Mutational trials of a nanobody against a Roseofilum nucleotidyltransferase

The target was a nucleotidyltransferase from Roseofilum, possibly one domain of it, with this sequence: MSSILAHRETIKTYGVRSFGVFGSFQRGEADDESDVDVFVVFEPEQKTFRNFMDLCFFLEDLFGRRINLVTPESLSPHFGNQILQEVEYVCLT

The starting nanobody, numbered sequentially along its chain like the target, was: EVQLVESGGGLVQAGESLRLSCAASGSSISKYNVGWYRQPPGKQREGVAAISRNGKIYYAESVKGRFAISKANAKNTVYLQMNSLRPEDTAVYYCKVMWLTDSYWGQGTQVTVSS

Modelled complex:
């Protein structure tokens, strides 16, 4: 979480409006093999393949781990509500 | 500091293929995420394909199945194989390397696809 806050200006350059963490990292259950699950809402005009890809690269470099990046559009009907209830958001402002 | 030089662009007919190369110097490409981007005439630069330091490959939906990215660490070079080219693929193509907030761009190579 603190690494995300230290880089919030960089994260905003990819057009990110809202950023949060969920899954094993949010619950404090992550091990050395765990992916980092992130929930991202882009600004409407900034939701591009370039921004998605570059954000993924930045986060993988930052955490040193594989990133599972989820957007509202990619939420499953089966798990979407669980994810939304679990997400711990980071203040980007 | 990394210098990137693209090559392999040119004028081709729709349906033909081109292979772009991005030769790096000054540092090894193995330490960077590497991507191909393009700028169509009068439009913003957009992502095309990328390969992460860990080997994960990404493609824009518009090129998936037609383009293939690869890298040869021993040659310090990244390639973009472009098959079944279409007029909408006309653009200046750039390679970029990226590590955290560091990024370096090539100068670009023109690809023009005529009908």
């Amino acid at each position: 979480m603190s690494s995300i806050l230290a880089h919030r200006e960089t994260i905003k350059t990819y057009g990110v409006r809202s950023f949060g963490v969920f899954g094993s990292f949010q619950r404090g259950e992550a091990d050395d093999e765990s992916d980092v699950d992130v929930f991202v809402v882009f600004e409407p005009e900034q939701k591009t393949f370039r921004n998605f890809m570059d954000l993924c690269f930045f986060l993988e470099d930052l955490f040193g781990r594989r990133i599972n990046l989820v957007t509202p559009e990619s939420l499953s009907p089966h798990f979407g509500n669980q994810i939304l209830q679990e997400v711990e958001y980071v203040c980007l402002t | 500091e990394v210098q990137l030089v693209e090559s392999g662009g040119g004028l081709v007919q729709a349906g033909e293929s081109l292979r772009l190369s991005c030769a790096a110097s000054g540092s090894s490409i193995s330490k960077y995420n590497v991507g191909w981007y393009r700028q169509p005439p009068g439009k913003q630069r957009e992502g095309v394909a990328a390969i992460s330091r860990n080997g994960k490959i990404y493609y824009a939906e518009s090129v998936k199945g037609r383009f293939a990215i690869s890298k040869a660490n021993a040659k310090n070079t990244v390639y973009l194989q472009m098959n079944s080219l279409r007029p909408e693929d006309t653009a200046v193509y750039y390679c970029k390397v990226m590590w955290l907030t560091d990024s370096y761009w090539g100068q670009g190579t023109q690809v023009t696809v005529s009908s």

Every structure and binding outcome described here was predicted by computation, and none was measured.

The first trial changed V to A at position 34, in the binder's CDR1, where the valine had no stable contact with the target. Should this mutation be made, the prediction ran, recognition of the target would deteriorate. The variant could not be placed reliably on the target. Contacts did not explain the loss, although the valine may have helped support the loop.

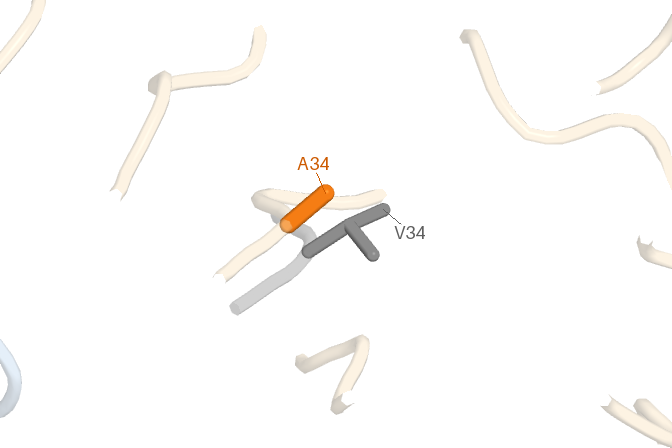
V to A at binder position 34, with no target residue near enough to draw; close-ups show old side chains in gray, new ones in orange and target residues in blue. Dashes in these pictures mark polar contacts in a single prediction; the text goes by what most predictions agree on, which may be fewer bonds.

The second trial, again on the starting design, changed S to F at position 52 in CDR2. The serine lay against the target's F57. As modelled, the mutation was a large loss for binding. No dependable binding arrangement emerged, perhaps because the ring found too little room among the side chains then surrounding it.

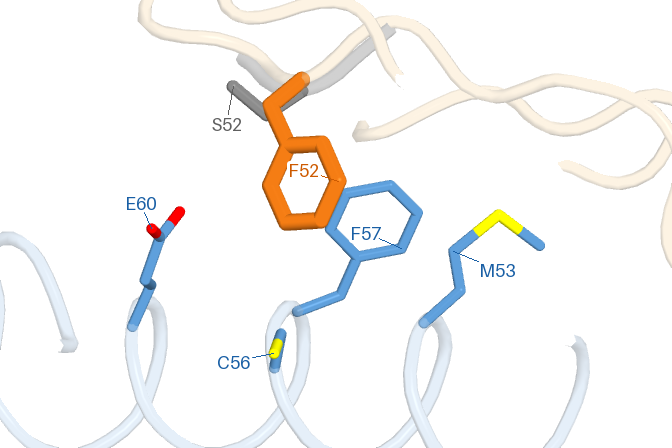
S to F at binder position 52, overlaid on the earlier pose, with target M53, C56, F57 and E60.

The third trial combined two CDR2 mutations, K to R at position 56 and Y to M at position 58. The lysine had no lasting contact, while the tyrosine rested on the target's F49, M53 and F57. The resulting nanobody was predicted to bind more tightly than the starting design, and it became the running best. Its R56 formed a salt bridge with target E60 and a hydrogen bond to the backbone of target I67, despite lying near the like charge of target R66. Binder M58 kept all three of the tyrosine's partners. Elsewhere, binder R53 lost its salt bridge to target D61, and binder M98 left target D54. The arginine's new bonds and the methionine's flexibility were both plausible benefits, but neither mutation was tested alone.

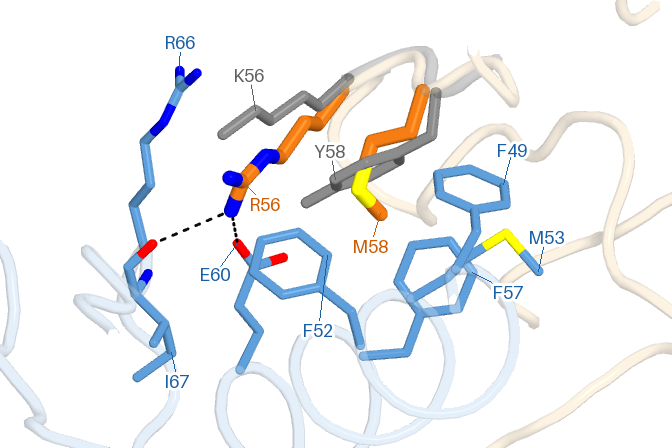
K to R at binder position 56 and Y to M at position 58, with target F49, F52, M53, F57, E60, R66 and I67.

The fourth trial changed R to D at position 56, replacing the arginine that linked the binder to target E60 and I67. With this mutation, recognition was expected to deteriorate sharply. The complex could no longer be modelled with confidence. Aspartate was probably too short to reach the target's backbone, and it offered a negative charge where target E60 had paired with a positive one.

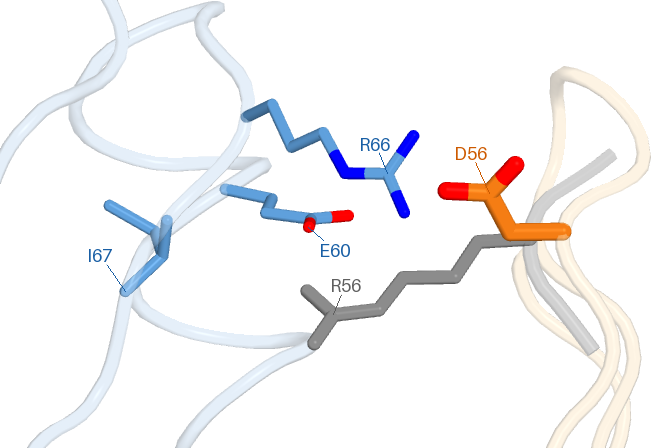
R to D at binder position 56, overlaid on the earlier pose, with target E60, R66 and I67.

The fifth trial changed R to M at position 56, again removing the partner of target E60 and I67. In the predictions, this was a heavy loss for binding. No reliable complex was found. Methionine is long and flexible but has neither a charge nor a side-chain hydrogen-bond donor, which suggested that the arginine's polar tip mattered more than length alone.

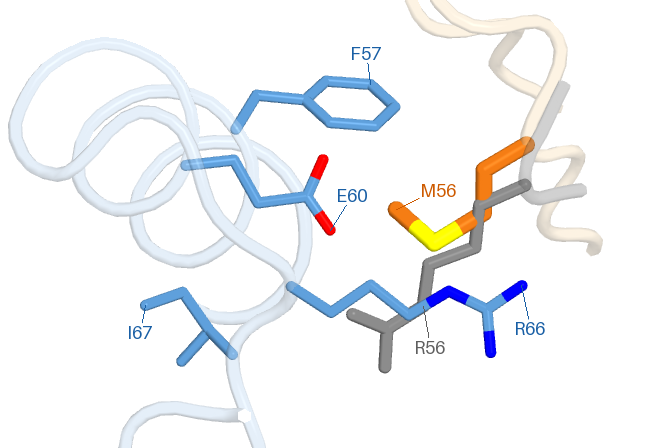
R to M at binder position 56, with target F57, E60, R66 and I67.

The sixth trial changed M to Y at position 98 in CDR3, where the methionine nestled against the target's F57 and F58. The variant was computed to bind about as tightly as the running best, which was retained. The tyrosine touched only F57 of that pair, and binder R56 gained a contact with the same target residue. An aromatic ring apparently fitted here without offering any advantage.

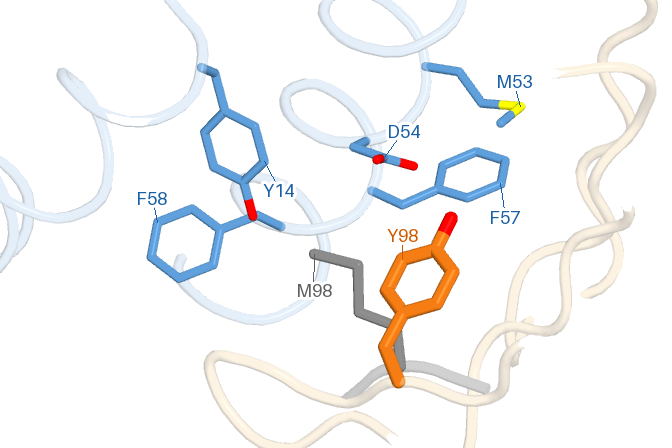
M to Y at binder position 98, with target Y14, M53, D54, F57 and F58.

The seventh trial changed T to P at position 101 in CDR3. The threonine only grazed the target's T10 and F58. Were this mutation made, predicted recognition would fall steeply. The variant had no trustworthy placement, which such light contacts could hardly explain. Proline restricts the backbone and removes an amide hydrogen, so it may have distorted the loop beside binder L100, whose backbone was hydrogen-bonded to target D61.

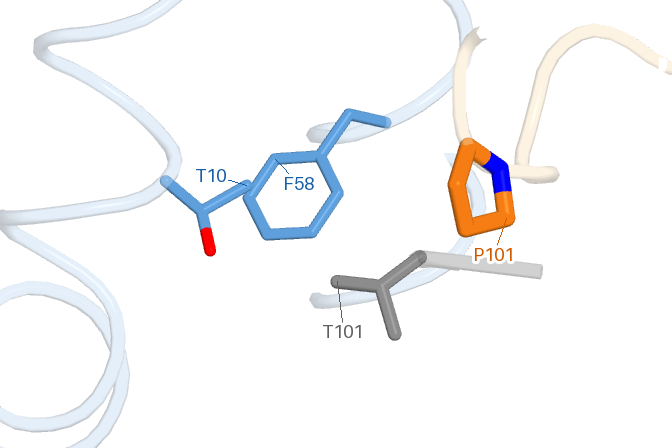
T to P at binder position 101, overlaid on the earlier pose, with target T10 and F58.

The eighth trial changed S to D at position 52, where the serine still lay against target F57. By the computed account, this was a severe loss for binding. The modelling settled on no convincing complex. A carboxylate was probably ill suited to a site bounded by an aromatic ring and close to the target's acidic E60.

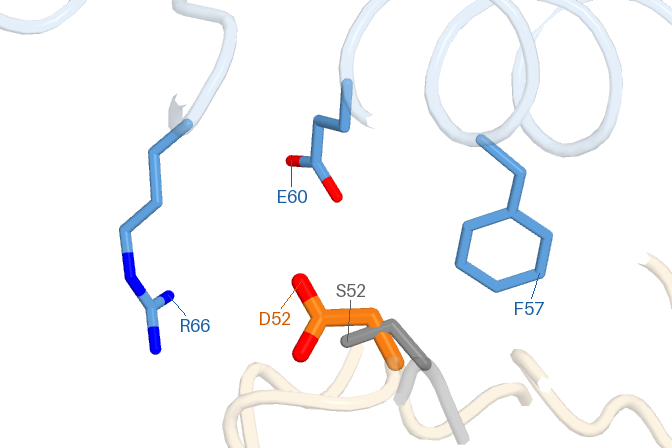
S to D at binder position 52, with target F57, E60 and R66.

The ninth trial changed W to Y at position 99 in CDR3, where the tryptophan leaned on target D61. The resulting design was a tighter predicted binder than the running best and took its place. The tyrosine kept that contact, and the salt bridge from binder R53 to target D61 returned. The smaller ring may have left more room for the arginine to approach the acid.

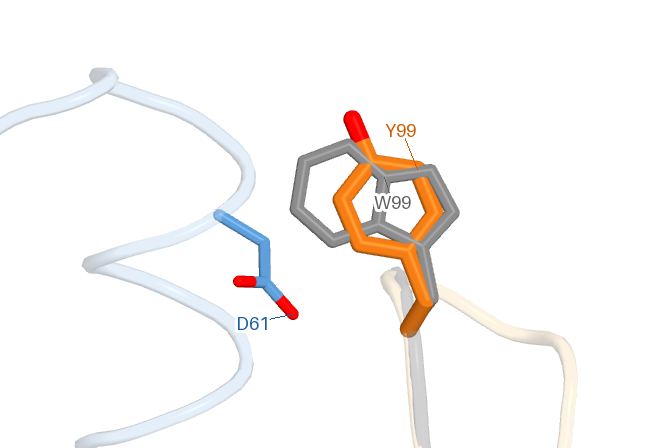
W to Y at binder position 99, with target D61.

The tenth trial changed N to L at position 33 in CDR1. The asparagine both touched target F57 and hydrogen-bonded to target D61. Given this mutation, recognition was predicted to deteriorate greatly. The variant could not be positioned with any assurance. Leucine is similar in size and might have suited the aromatic ring, but its side chain cannot hydrogen-bond, so leaving the acid without this partner was the likely cost.

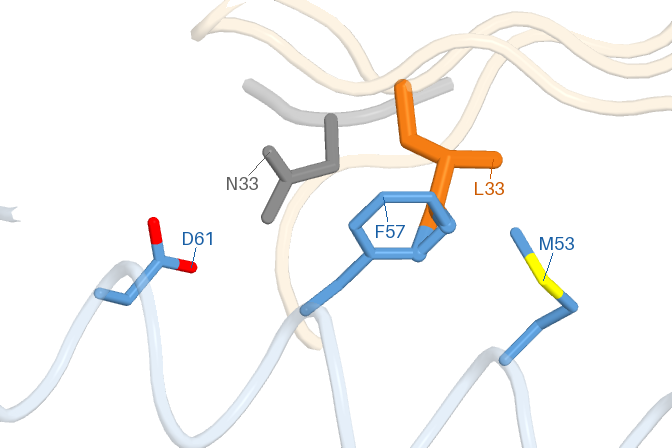
N to L at binder position 33, with target M53, F57 and D61.

The eleventh trial returned to S to F at position 52, now in a binder carrying R56, M58 and Y99. As before, the serine's contact was target F57. As modelled, the mutation was a gain for binding, and the variant became the running best. The new ring spread across target C56, F57 and E60. Binder N54 gained a hydrogen bond to target E60, and binder Y37 added packing against target D54. Binder M58 shifted from target M53 and F57 toward target C56, while binder K96 was no longer close to the like charge of target R50.

Since the same mutation had been a large predicted loss in the second trial, its effect evidently depended on the rest of the binder. Methionine at position 58 may have yielded space that tyrosine could not, although the three intervening mutations were not separated.

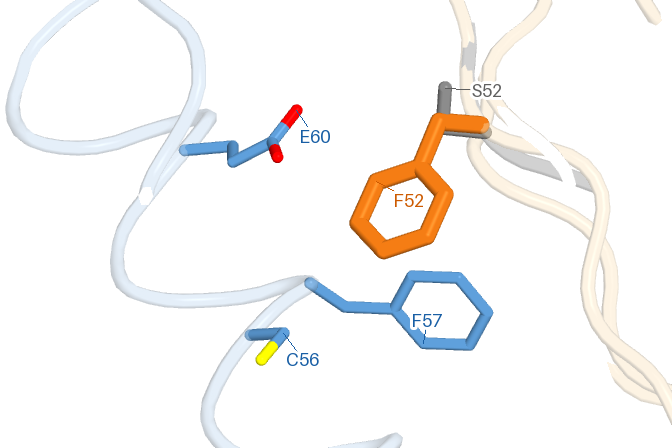
S to F at binder position 52, with target C56, F57 and E60.

The twelfth trial paired F to Y at position 52 with Y to F at position 99. The phenylalanine covered target C56, F57 and E60, and the tyrosine lay on target D61. The double variant was predicted to bind more loosely than the running best and was set aside. Both new rings kept their predecessors' contacts, and binder Y52 even added a hydrogen bond to the backbone of target M53. The contacts therefore did not explain the decline, which could have come from burying one hydroxyl, removing the other, or both.

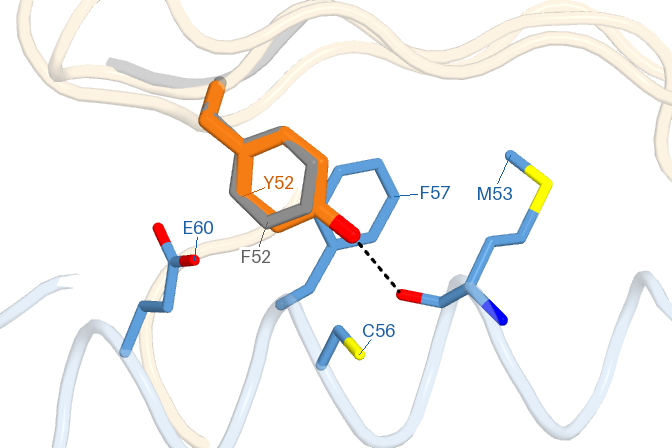
F to Y at binder position 52, with target M53, C56, F57 and E60.

The thirteenth trial combined V to A at position 34 with S to E at position 103 in CDR3. The valine now brushed target F57, and the serine had no persistent contact. Should both mutations be made, recognition was expected to continue essentially unaltered, so neither was kept. The alanine also brushed target F57 and the glutamate found no partner, while the backbone hydrogen bond from binder R45 to target R50 disappeared. The penalty of the first trial did not recur, possibly because the interface had since become more tolerant.

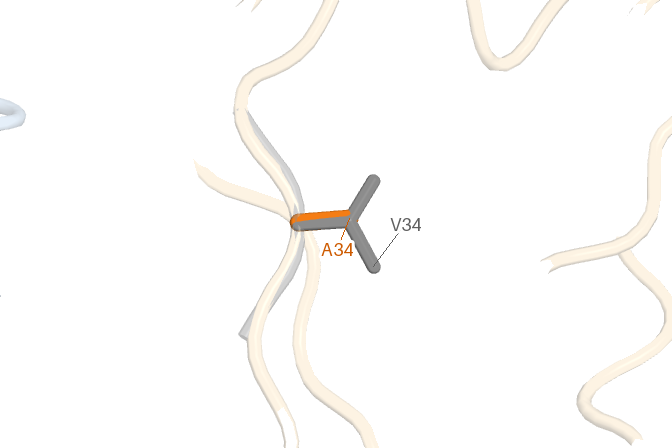
V to A at binder position 34, with no target residue near enough to draw.

The fourteenth trial changed R to I at position 56. Besides its bonds to target E60 and I67, the arginine by now lay against target R66. The predictions made this a major loss for binding. Isoleucine retained only the contact with target R66, and farther away binder T101 left target F58 and binder W105 left target R50. As with methionine, a nonpolar side chain seemed unable to replace the arginine's bonds.

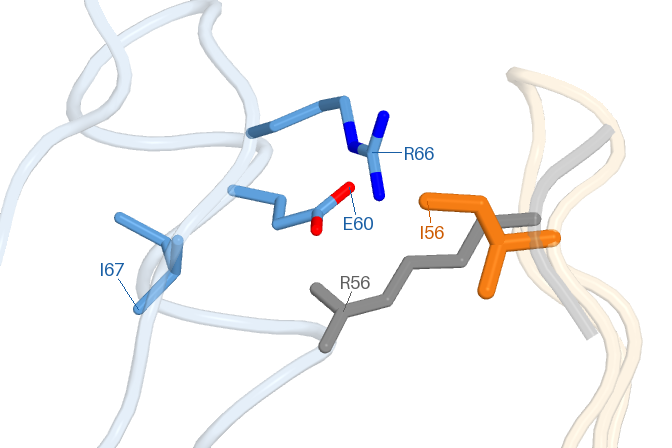
R to I at binder position 56, with target E60, R66 and I67.

The fifteenth trial combined V to A at position 34 with M to A at position 98. The valine skimmed target F57, whereas the methionine lay against target Y14, F57 and F58. The result was computed to bind about as tightly as the running best, which stayed in place. Binder A34 kept its faint contact, and binder A98 only grazed target D61. The methionine's packing thus appeared dispensable, unless the two mutations had offset each other.

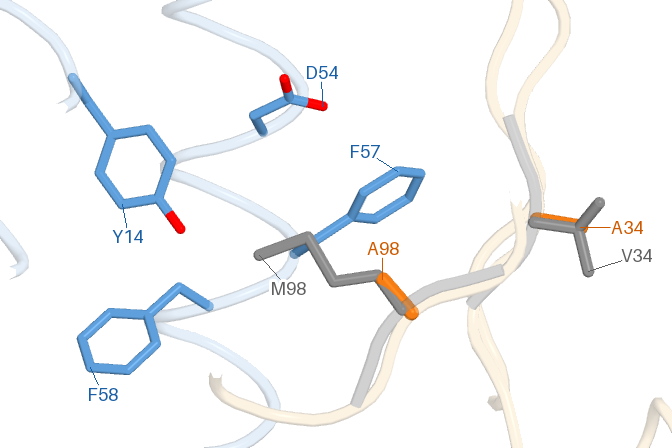
V to A at binder position 34 and M to A at position 98, with target Y14, D54, F57 and F58.

The sixteenth trial made M to A at position 98 alone, removing the side chain that met target Y14, F57 and F58. With this mutation, predicted recognition remained much the same, and the running best was kept. The alanine made only glancing contact with target F57 and D61. Since methionine, tyrosine and alanine had performed alike, this side chain probably contributed less than its contacts implied.

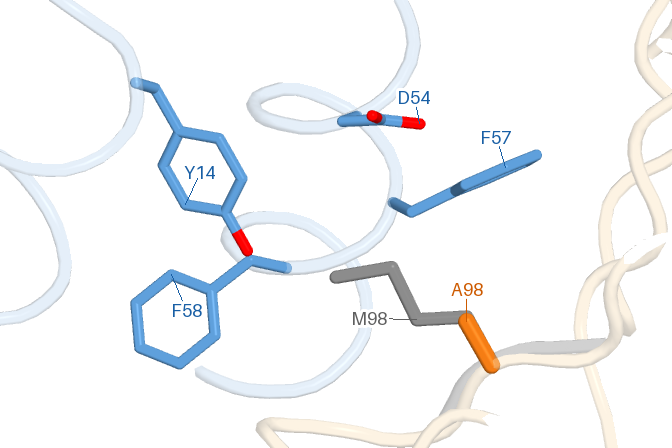
M to A at binder position 98, with target Y14, D54, F57 and F58.

The seventeenth trial changed K to Y at position 31 in CDR1, where the lysine did not consistently touch the target. As computed, the mutation was of little consequence for binding, and it was not retained. The tyrosine found no partner either, suggesting that the position lay outside the working interface.

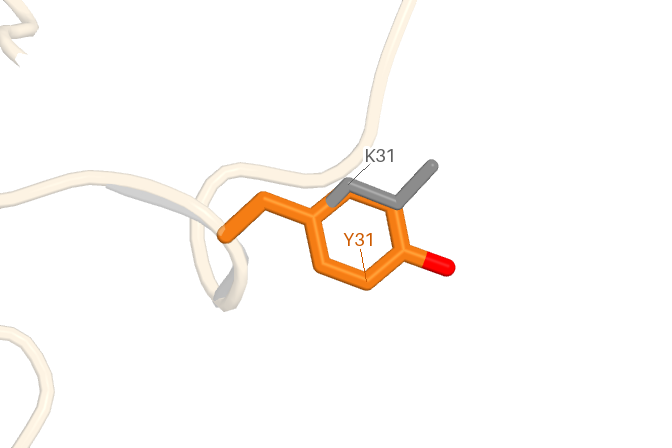
K to Y at binder position 31, with no target residue near enough to draw.

The eighteenth trial changed I to T at position 57 in CDR2, where the isoleucine had no regular contact. The variant was predicted to bind about as tightly as the running best and was not carried forward. The threonine likewise stayed clear of the target, although binder M58 regained contact with target M53. Position 57 probably faced away from the surface that its two neighbours engaged.

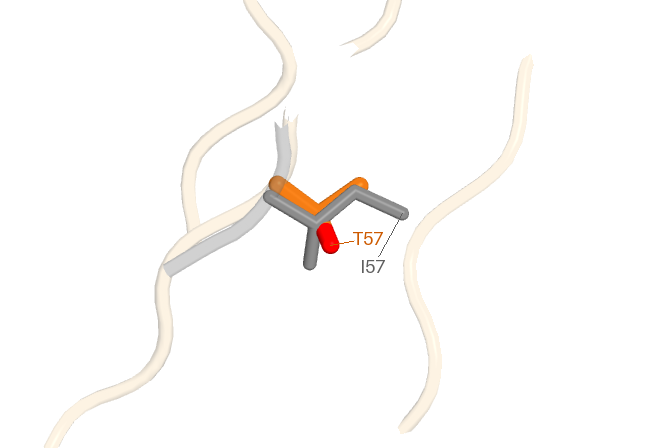
I to T at binder position 57, with no target residue near enough to draw.

The nineteenth trial changed R to S at position 56, replacing the side chain that engaged target E60, R66 and I67. Were this mutation made, recognition was predicted to deteriorate, and the running best stood. Serine made only slight contact with target R66, while binder M58 again reached target M53. The loss was milder than with isoleucine, perhaps because a small polar residue was easier to accommodate among charged neighbours. Like every other replacement for the arginine, however, serine could not supply a salt bridge to target E60.

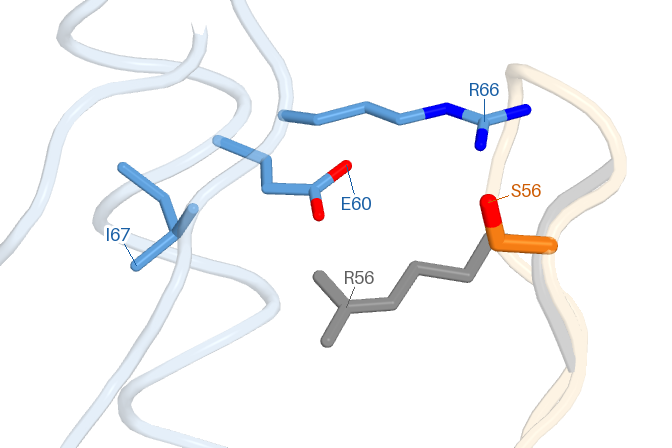
R to S at binder position 56, with target E60, R66 and I67.

The best design overall came from the eleventh trial. It carried S to F at position 52, K to R at position 56, Y to M at position 58 and W to Y at position 99. Its interface was modelled with confidence, and it was predicted to bind far better than the starting design. Its sequence was: EVQLVESGGGLVQAGESLRLSCAASGSSISKYNVGWYRQPPGKQREGVAAIFRNGRIMYAESVKGRFAISKANAKNTVYLQMNSLRPEDTAVYYCKVMYLTDSYWGQGTQVTVSS

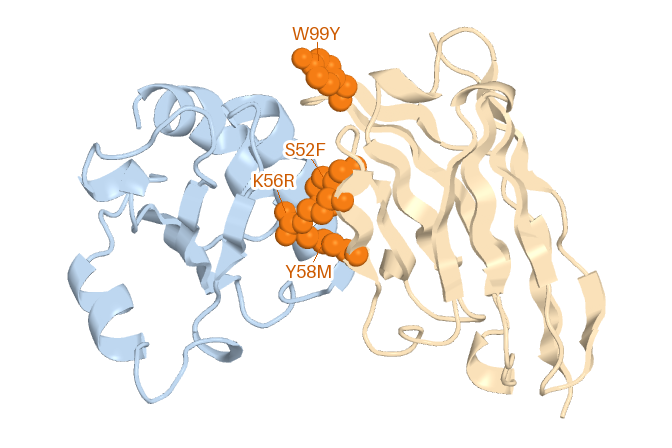
The whole final complex, with the target in pale blue, the binder in pale orange and the side chains that differ from the start as orange spheres.

The predictions favored a binder that covered the target's hydrophobic helical surface and paired with the acids beside it. In CDR2, they favored phenylalanine at position 52, over target C56, F57 and E60, but only in a binder that already carried the other three mutations. Next to it, methionine at position 58 met target F49, F52 and C56. Arginine was preferred at position 56, where it reached target E60 and the backbone of target I67. Around target D61, the preferred binder residues were a hydrogen-bonding asparagine at position 33 and tyrosine rather than tryptophan at position 99, accompanied by the R53 salt bridge and the L100 backbone hydrogen bond. Binder Y37 and K96 bonded to target D54, and binder R45 and W105 met target R50, although none of these four was varied.

The predictions disfavored aspartate at binder position 52, acidic, nonpolar or short replacements at 56, leucine at 33, proline at 101, and tyrosine at 52 combined with phenylalanine at 99. Positions 31, 57, 98 and 103 tolerated the mutations tried, while alanine at 34 was tolerated only in the later designs, alongside a second mutation.